Mutational analysis of a minibinder against a WhiB family regulator

The target is a WhiB family transcriptional regulator from Streptomyces, or possibly one domain of it.

Target sequence: MSTRGIGTDKTPDWRDQAVCRTRNPELWFPRGTTTDPDILQAEQAKATCRSCPVRMTCALWAIDQRIPDGIMGGLSPVQRTNIARRKKSERARELAVQAAWARDIRQPLVEAYLARTVQGDNGHVWWRLQKTSVVVAGRTLTPAQLAFEVGYGRPPEGHVKAICGQPHCSAPEHLADGQMRWDRDHMAAAA

Starting binder sequence: QPSPDFQTFLKTRNKMRRRRKIAAGIPLTPQDEASRPDDLSEDEIADALDENPLVAAFIAQPLAA

Here is the predicted structure of the unmutated complex.
């Protein structure tokens, strides 16, 4: 008889390390997916899962078991179903889980950026709103900071400036953070 | 270089902009044509729609024109 160790055997159950074990479990089971309260509840559960030391183990287990409901391993049921359908090996699923986690963090920034910008000529992108402070995911960003993080997938190091001759351009490929400008200056000096 | 998923988004946006212009009978500019060698295949765009947050968000927006 195959059994998992649960408190009575020397092999620890990975579930014992799960952060959600010490919280109200209903937070991980929103009643739906479309209303603002449901969306917020799912985001709060995912945020808590981001600090969980066994979140990959939990995600892969829930995918393998075809668990039909709940936020598990930082993933919604739809995310888990999509991964299970498209990826068959454990390695492929692991990569897809990592991509889904990254997508969830980046998605609100992307939506904020695309909603507030318009493509111009010569690859430039213009900020279309009077307000130049963006609050997204509890962070306050300038247009340049938002554009940089959307385009490079990381926060900037130092001030973000346009290098295209248009100081208000928000096209990520026309932006450089302080580190990128430092690198450019040192490569040019070496030449 | 912006991240690989942002570069994929740019290629997707450029291809769709050209296709929308062609469908609307709007002449392509030299800038439109310069992006053509970088086009993704339809399979690559379908994969990007499922896995790339920028592509997914771009496709979900209402058409601006």
């Amino acid at each position: 008889m195959s059994t998992r160790g649960i408190g009575t055997d020397k092999t620890p159950d990975w579930r014992d390390q799960a952060v959600c074990r010490t919280r109200n479990p209903e937070l991980w089971f929103p009643r739906g997916t479309t209303t603002d309260p449901d969306i917020l509840q799912a985001e709060q559960a995912k945020a808590t899962c981001r600090s969980c030391p066994v979140r990959m183990t939990c995600a892969l287990w829930a995918i393998d078991q075809r668990i039909p409901d709940g936020i598990m391993g930082g993933l919604s049921p739809v995310q888990r179903t999509n991964i299970a359908r498209r990826k068959k090996s454990e390695r492929a699923r692991e990569l897809a889980v990592q991509a889904a986690w990254a997508r969830d963090i980046r998605q609100p920034l992307v939506e904020a950026y695309l909603a507030r910008t318009v493509q111009g000529d010569n690859g430039h992108v213009w900020w279309r709103l009077q307000k130049t402070s963006v609050v997204v995911a509890g962070r306050t960003l300038t247009p340049a900071q938002l554009a940089f993080e959307v385009g490079y997938g990381r926060p900037p190091e130092g001030h973000v400036k346009a290098i295209c001759g248009q100081p208000h351009c928000s096209a990520p490929e026309h932006l450089a953070d302080g580190q990128m400008r430092w690198d450019r200056d040192h490569m040019a000096a070496a030449a | 270089q912006p991240s690989p998923d942002f570069q994929t988004f740019l290629k997707t946006r450029n291809k769709m902009r050209r296709r929308r212009k062609i469908a609307a009978g709007i002449p392509l500019t030299p800038q439109d044509e310069a992006s053509r060698p970088d086009d993704l295949s339809e399979d690559e765009i379908a994969d990007a729609l499922d896995e790339n947050p920028l592509v997914a968000a771009f496709i979900a927006q209402p058409l601006a024109a």

All structures and changes in binding described here are predicted by a model, and none is measured at the bench.

The first trial makes L54E/A57L in the binder's fourth helix, where L54 rests against target V110 and A57 grazes target Q107, V110, E111 and L114. The variant is predicted to bind more weakly than the starting design. The model cannot place it reliably, but a charged glutamate plausibly suits the valine surface less well than leucine does.

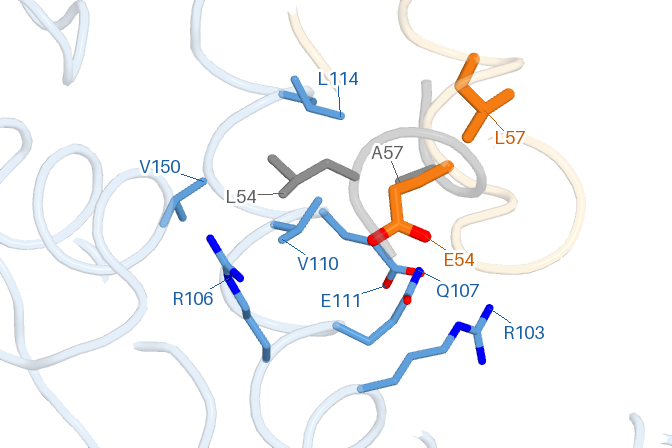
L54E/A57L overlaid on the starting pose near target Q107, V110 and L114, with old side chains in gray, new ones in orange and target residues in blue. Dashes in these pictures mark polar contacts in a single prediction; some don't hold up in repeat predictions, and the text doesn't count them.

The second trial, again from the starting design, makes R13F/L54N. R13, in the binder's first helix, hydrogen bonds to target Q119, while L54 meets target V110. Predicted affinity falls sharply, and no dependable binding mode emerges. Either the lost hydrogen bond or the loss of a nonpolar partner for V110 could be responsible.

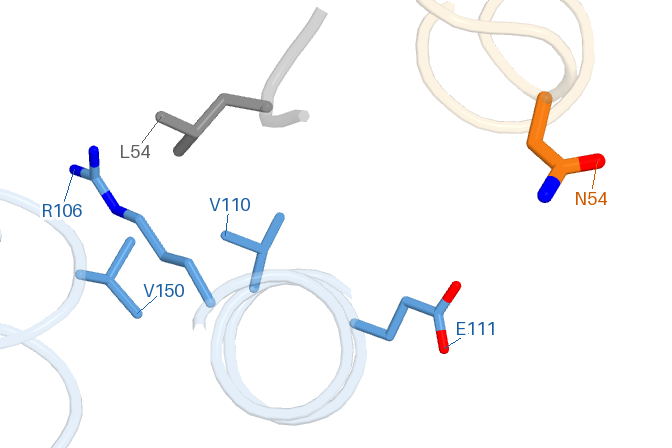
L54N overlaid on the starting pose near target R106, V110 and V150.

The third trial, L10M/R13T/R17F, stays within the first helix, where L10 lies against target E173 and both arginines hydrogen bond to target Q119. By the model, this variant is far less likely to bind than the start. Its placement is uncertain, though removing both long hydrogen bond donors to Q119 is a possible cause.

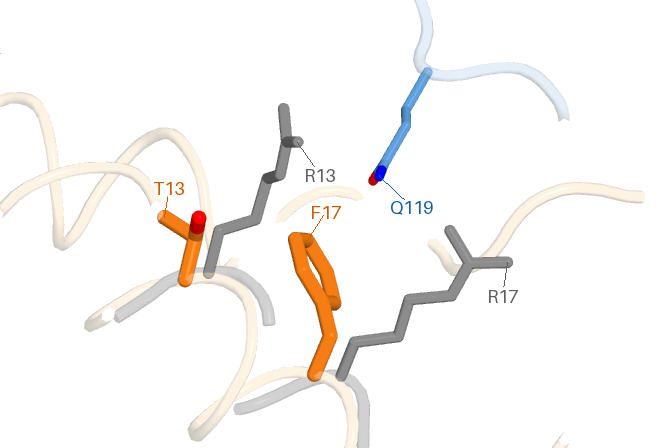
R13T/R17F overlaid on the starting pose beside target Q119.

The fourth trial makes F6Y/Q61R. F6, in the first helix, sits against target V150, G151 and P172, and Q61, in the fourth, touches target L114 and hydrogen bonds to its backbone. Predicted affinity rises, making this the best design so far. Y6 stays against G151 and P172 and adds a hydrogen bond to target E173, while R61 lies along target L114 and A115. Binder D50 no longer rests on target R86. Tyrosine probably helps by keeping the ring while offering a hydroxyl to the carboxylate, although its effect cannot be separated from that of Q61R.

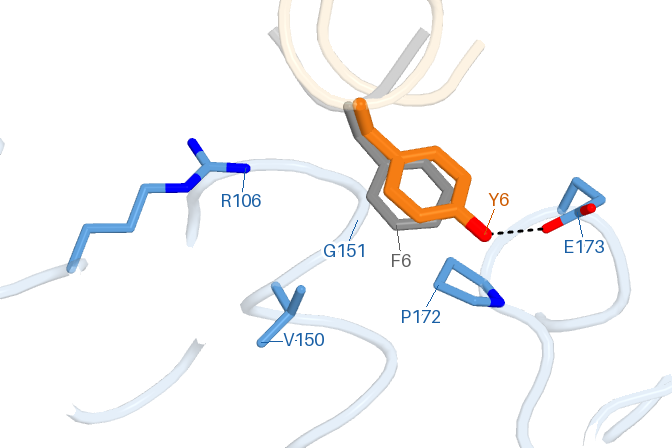
F6Y among target V150, G151, P172 and E173.

With both mutations carried forward, the fifth trial makes Y6R/E51D. Y6 holds the contacts just described, and E51, in the third helix, has no stable target partner in this design. The variant is predicted to bind much more weakly, and the model finds no convincing arrangement for it. Arginine could in principle pair with target E173, but probably cannot replace a ring lying against glycine and proline. The shorter acid at binder position 51 may also contribute.

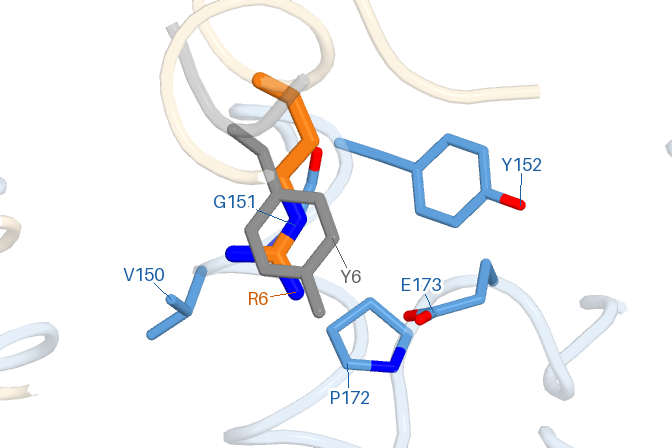
Y6R overlaid on the earlier pose near target G151, P172 and E173.

The sixth trial makes P2Q/L54Y. P2, in the binder's N-terminal loop, touches target Y152 and E173, and L54 now meets target V110 and V150. Predicted affinity falls far below that of the best design so far, leaving no trustworthy contacts to inspect. Tyrosine may be too bulky for the leucine's site, and glutamine may be too polar a partner for the ring of Y152.

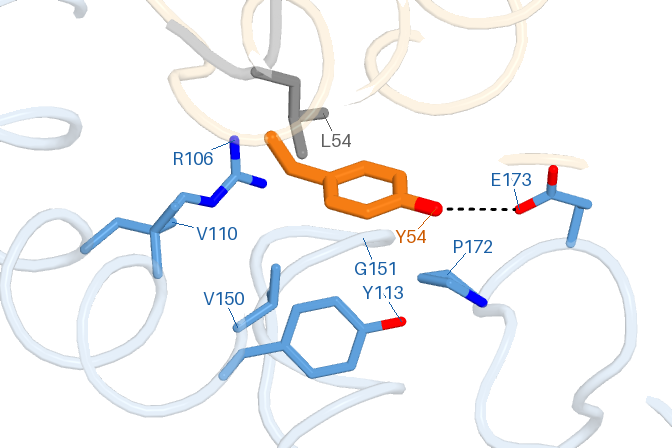
L54Y near target R106, V110, Y113 and V150.

In the seventh trial the mutations are R13W/R17G/D50G. R13 touches target Q119, while R17 hydrogen bonds to Q119 and the backbone of target G120 and forms a salt bridge with target D121. D50, in the third helix, only brushes target R103. Binding becomes far less likely by the model, and the binder's position is unresolved. The arginines' contacts may be missed, and two glycines could also destabilize the helices that hold them.

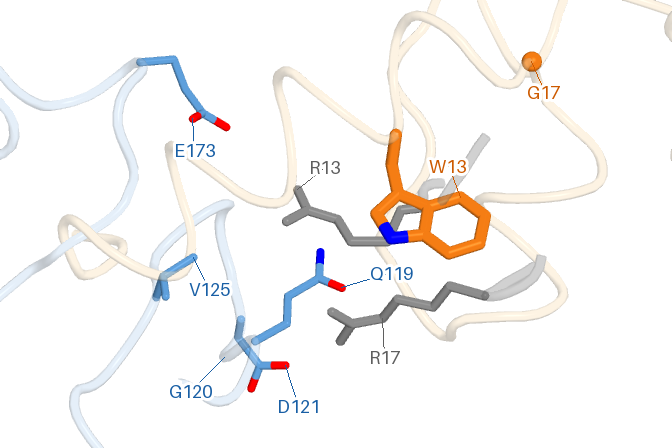
R13W/R17G overlaid on the earlier pose near target Q119, G120 and D121.

The eighth trial, L10R/R13H/P53H, replaces residues that touch target E173, Q119 and R103, respectively, with P53 lying at the start of the binder's fourth helix. The result is predicted to bind far more weakly. Without a reliable complex, contacts do not explain the loss, although proline often favors the start of a helix and may matter structurally here.

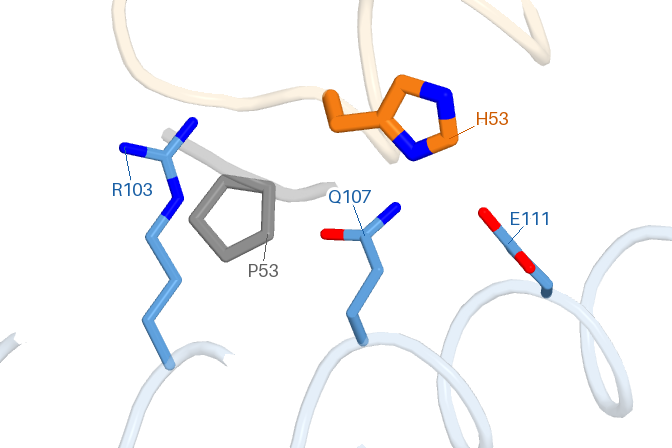
P53H overlaid on the earlier pose near target R103, Q107 and E111.

The ninth trial makes P2F/N52D/F58L. P2 lies against target Y152 and E173, N52 has no consistent contact from its loop before the fourth helix, and F58, within that helix, skims target L114. Predicted affinity rises greatly, and all three mutations pass into the best design so far. The binder shifts on the target, with F2 covering target G151, Y152 and E173, D52 meeting target R103, and L58 resting on target V110. Binder D50 and E51 engage target R86, the former through a salt bridge, while binder R13 and R17 no longer lie against target Q119. A broader ring beside Y152, an acid near R103 and an aliphatic partner for V110 could each help, but none is tested alone.

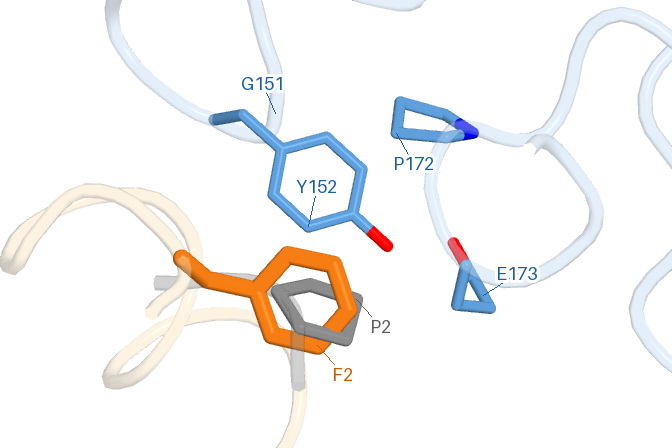
P2F beside target G151, Y152, P172 and E173.

The tenth trial adds D50E/P62F. D50 makes a salt bridge and a backbone hydrogen bond with target R86, and P62, late in the fourth helix, shares a hydrogen bond with target Q119, backbone to backbone. The variant is predicted to bind more tightly and becomes the best design so far. E50 pairs with both R85 and R86 of the target, and binder E51 gains a salt bridge to R86. F62 hardly reaches Q119, but binder A65 now touches it, and binder R61 trades its contacts with target V118 and Q119 for a hydrogen bond to the backbone of target T117. The longer acid plausibly spans the basic patch better, although the rearranged C-terminal end may share the credit.

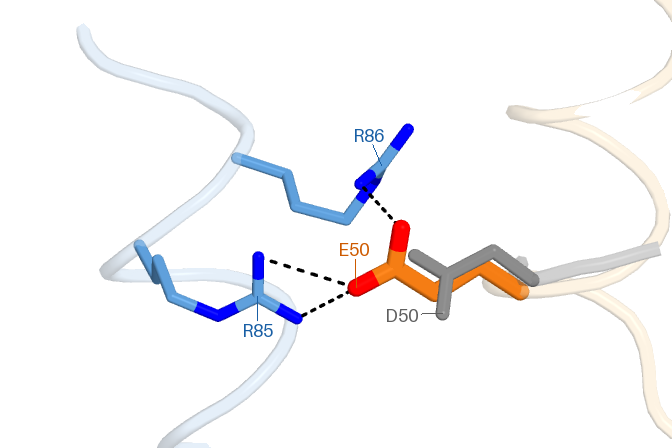
D50E facing target R85 and R86.

The eleventh trial makes E50K/E51Y/L54A. Between them, the glutamates form salt bridges with target R85, R86 and K87, while L54 nestles among target R103, R106, Q107 and V110. There is a large fall in predicted affinity. K50 puts a positive charge close to R85, and Y51 touches target N82 and R86 and hydrogen bonds to R85 but cannot form salt bridges. A54 retains V110 and makes a backbone hydrogen bond to Q107, without reaching R103 or R106. Repulsion, lost charge pairing and an underfilled site probably act together.

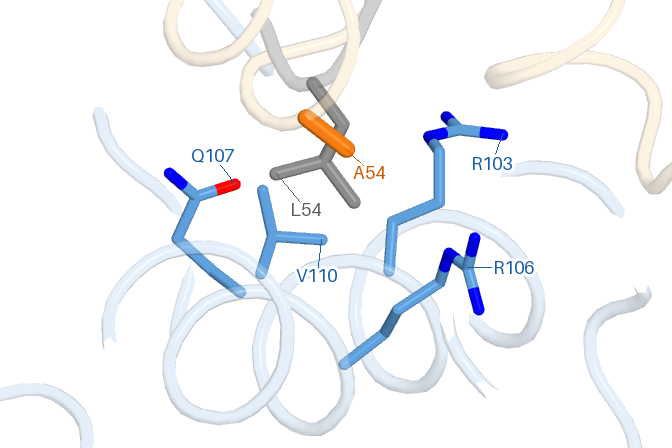
L54A among target R103, R106, Q107 and V110.

The twelfth trial makes E44Q/D47E in the third helix, where E44 has no lasting target contact and D47 forms a salt bridge with target R86. Predicted affinity is essentially unchanged, and the mutations are not kept. Q44 remains unengaged, and E47 pairs with target K87 instead, apparently exchanging one salt bridge for another of similar value.

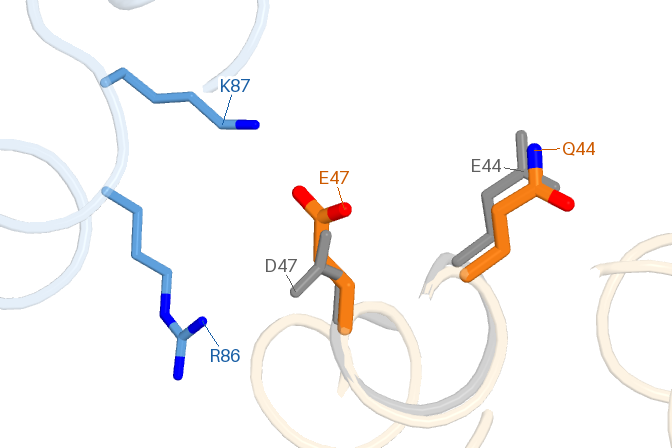
E44Q/D47E shown with target R86 and K87.

The thirteenth trial makes L10M/R17E/L54I. L10 touches target E173, R17 by now only grazes target G123, and L54 occupies the site formed by target R103, R106, Q107 and V110. By the model, the variant is about as likely to bind as the best design so far, which stays in place. I54 keeps the leucine's partners, and E17 has no stable contact. M10 scarcely reaches E173, while binder Y6 settles against it. Another branched aliphatic residue thus seems acceptable at position 54, and R17 appears dispensable in this pose.

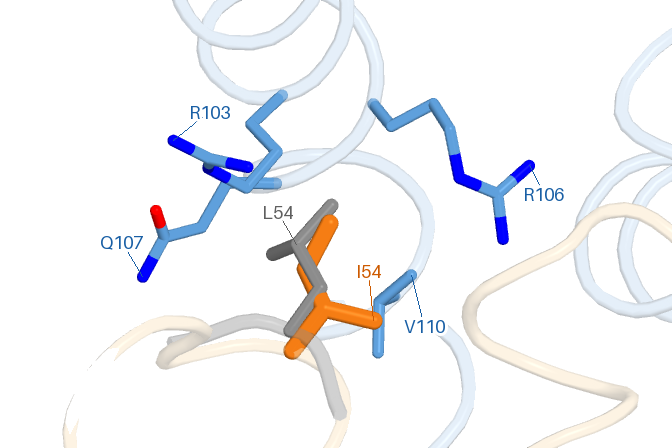
L54I among target R103, R106, Q107 and V110.

The fourteenth trial makes Y6L/L10H. Y6 lies against target G151 and P172 and hydrogen bonds to target E173, which L10 also touches. The variant is predicted to bind much more weakly and cannot be positioned with any certainty. Leucine has neither ring nor hydroxyl, so hydrophobicity alone may not suffice at position 6, though the histidine could also be at fault.

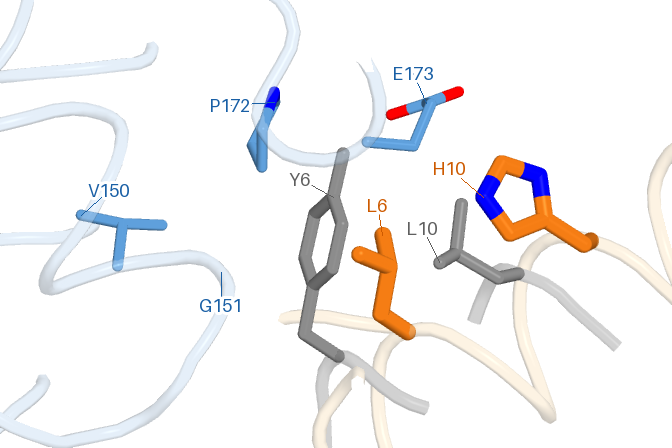
Y6L/L10H near target V150, G151, P172 and E173.

The fifteenth trial, Y6N/E51H, replaces the same tyrosine along with the glutamate that pairs with target R86 and K87. Predicted affinity falls steeply, and the model settles on no clear complex. Asparagine probably cannot cover the surface that the ring does, and a mostly neutral histidine is a poor substitute for an acid beside two positive charges.

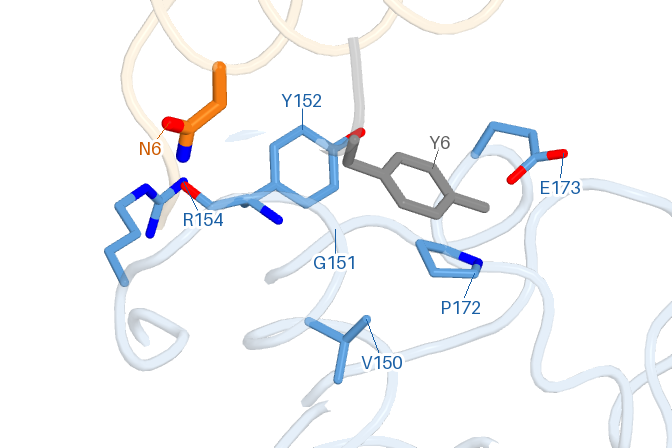
Y6N overlaid on the earlier pose near target G151, Y152, P172 and E173.

The best design overall comes from the tenth trial. It carries P2F/F6Y/D50E/N52D/F58L/Q61R/P62F and is predicted to bind far more tightly than the start, with a confidently modelled interface.

Final binder sequence: QFSPDYQTFLKTRNKMRRRRKIAAGIPLTPQDEASRPDDLSEDEIADALEEDPLVAALIARFLAA

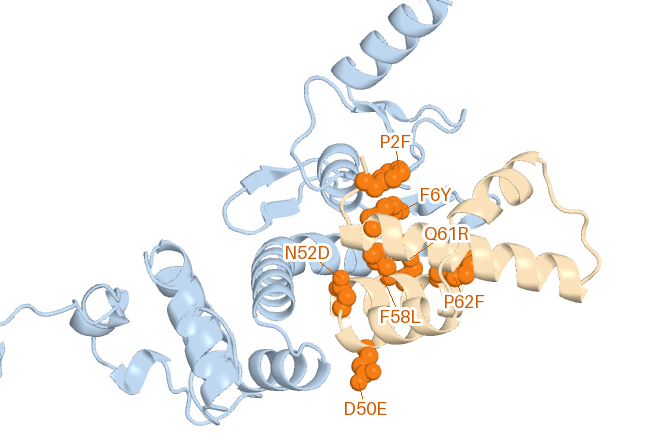
The whole final complex, with the target in pale blue, the binder in pale orange and the side chains that differ from the start as orange spheres.

The predictions favor a binder that engages three main parts of this target, although every preference is inferred from combined mutations. At target G151, Y152, P172 and E173, they favor aromatic residues at binder positions 2 and 6, with Y6 hydrogen bonding to E173. Binder L10 and R13 support this patch, the latter through a salt bridge to E173, while binder S3 bonds to the backbone of G151 and joins binder D5 in holding target R106. Along the target helix bearing R103, R106, Q107 and V110, they favor leucine or isoleucine at binder position 54, with leucine at 58 and aspartate at 52, and binder R61 extends the interface to target L114 and T117. Opposite target R85, R86 and K87, they favor acids at binder positions 47, 50 and 51, with either length serving at 47 and glutamate at the other two.

The changes to avoid, by the same predictions, are removing the ring at binder position 6, placing a charged, polar, very small or bulky aromatic residue at 54, and giving up the negative charges at 50 and 51. Every variant lacking binder R13 is also predicted to bind far more weakly, so that arginine is best retained, even though its own contribution is never isolated.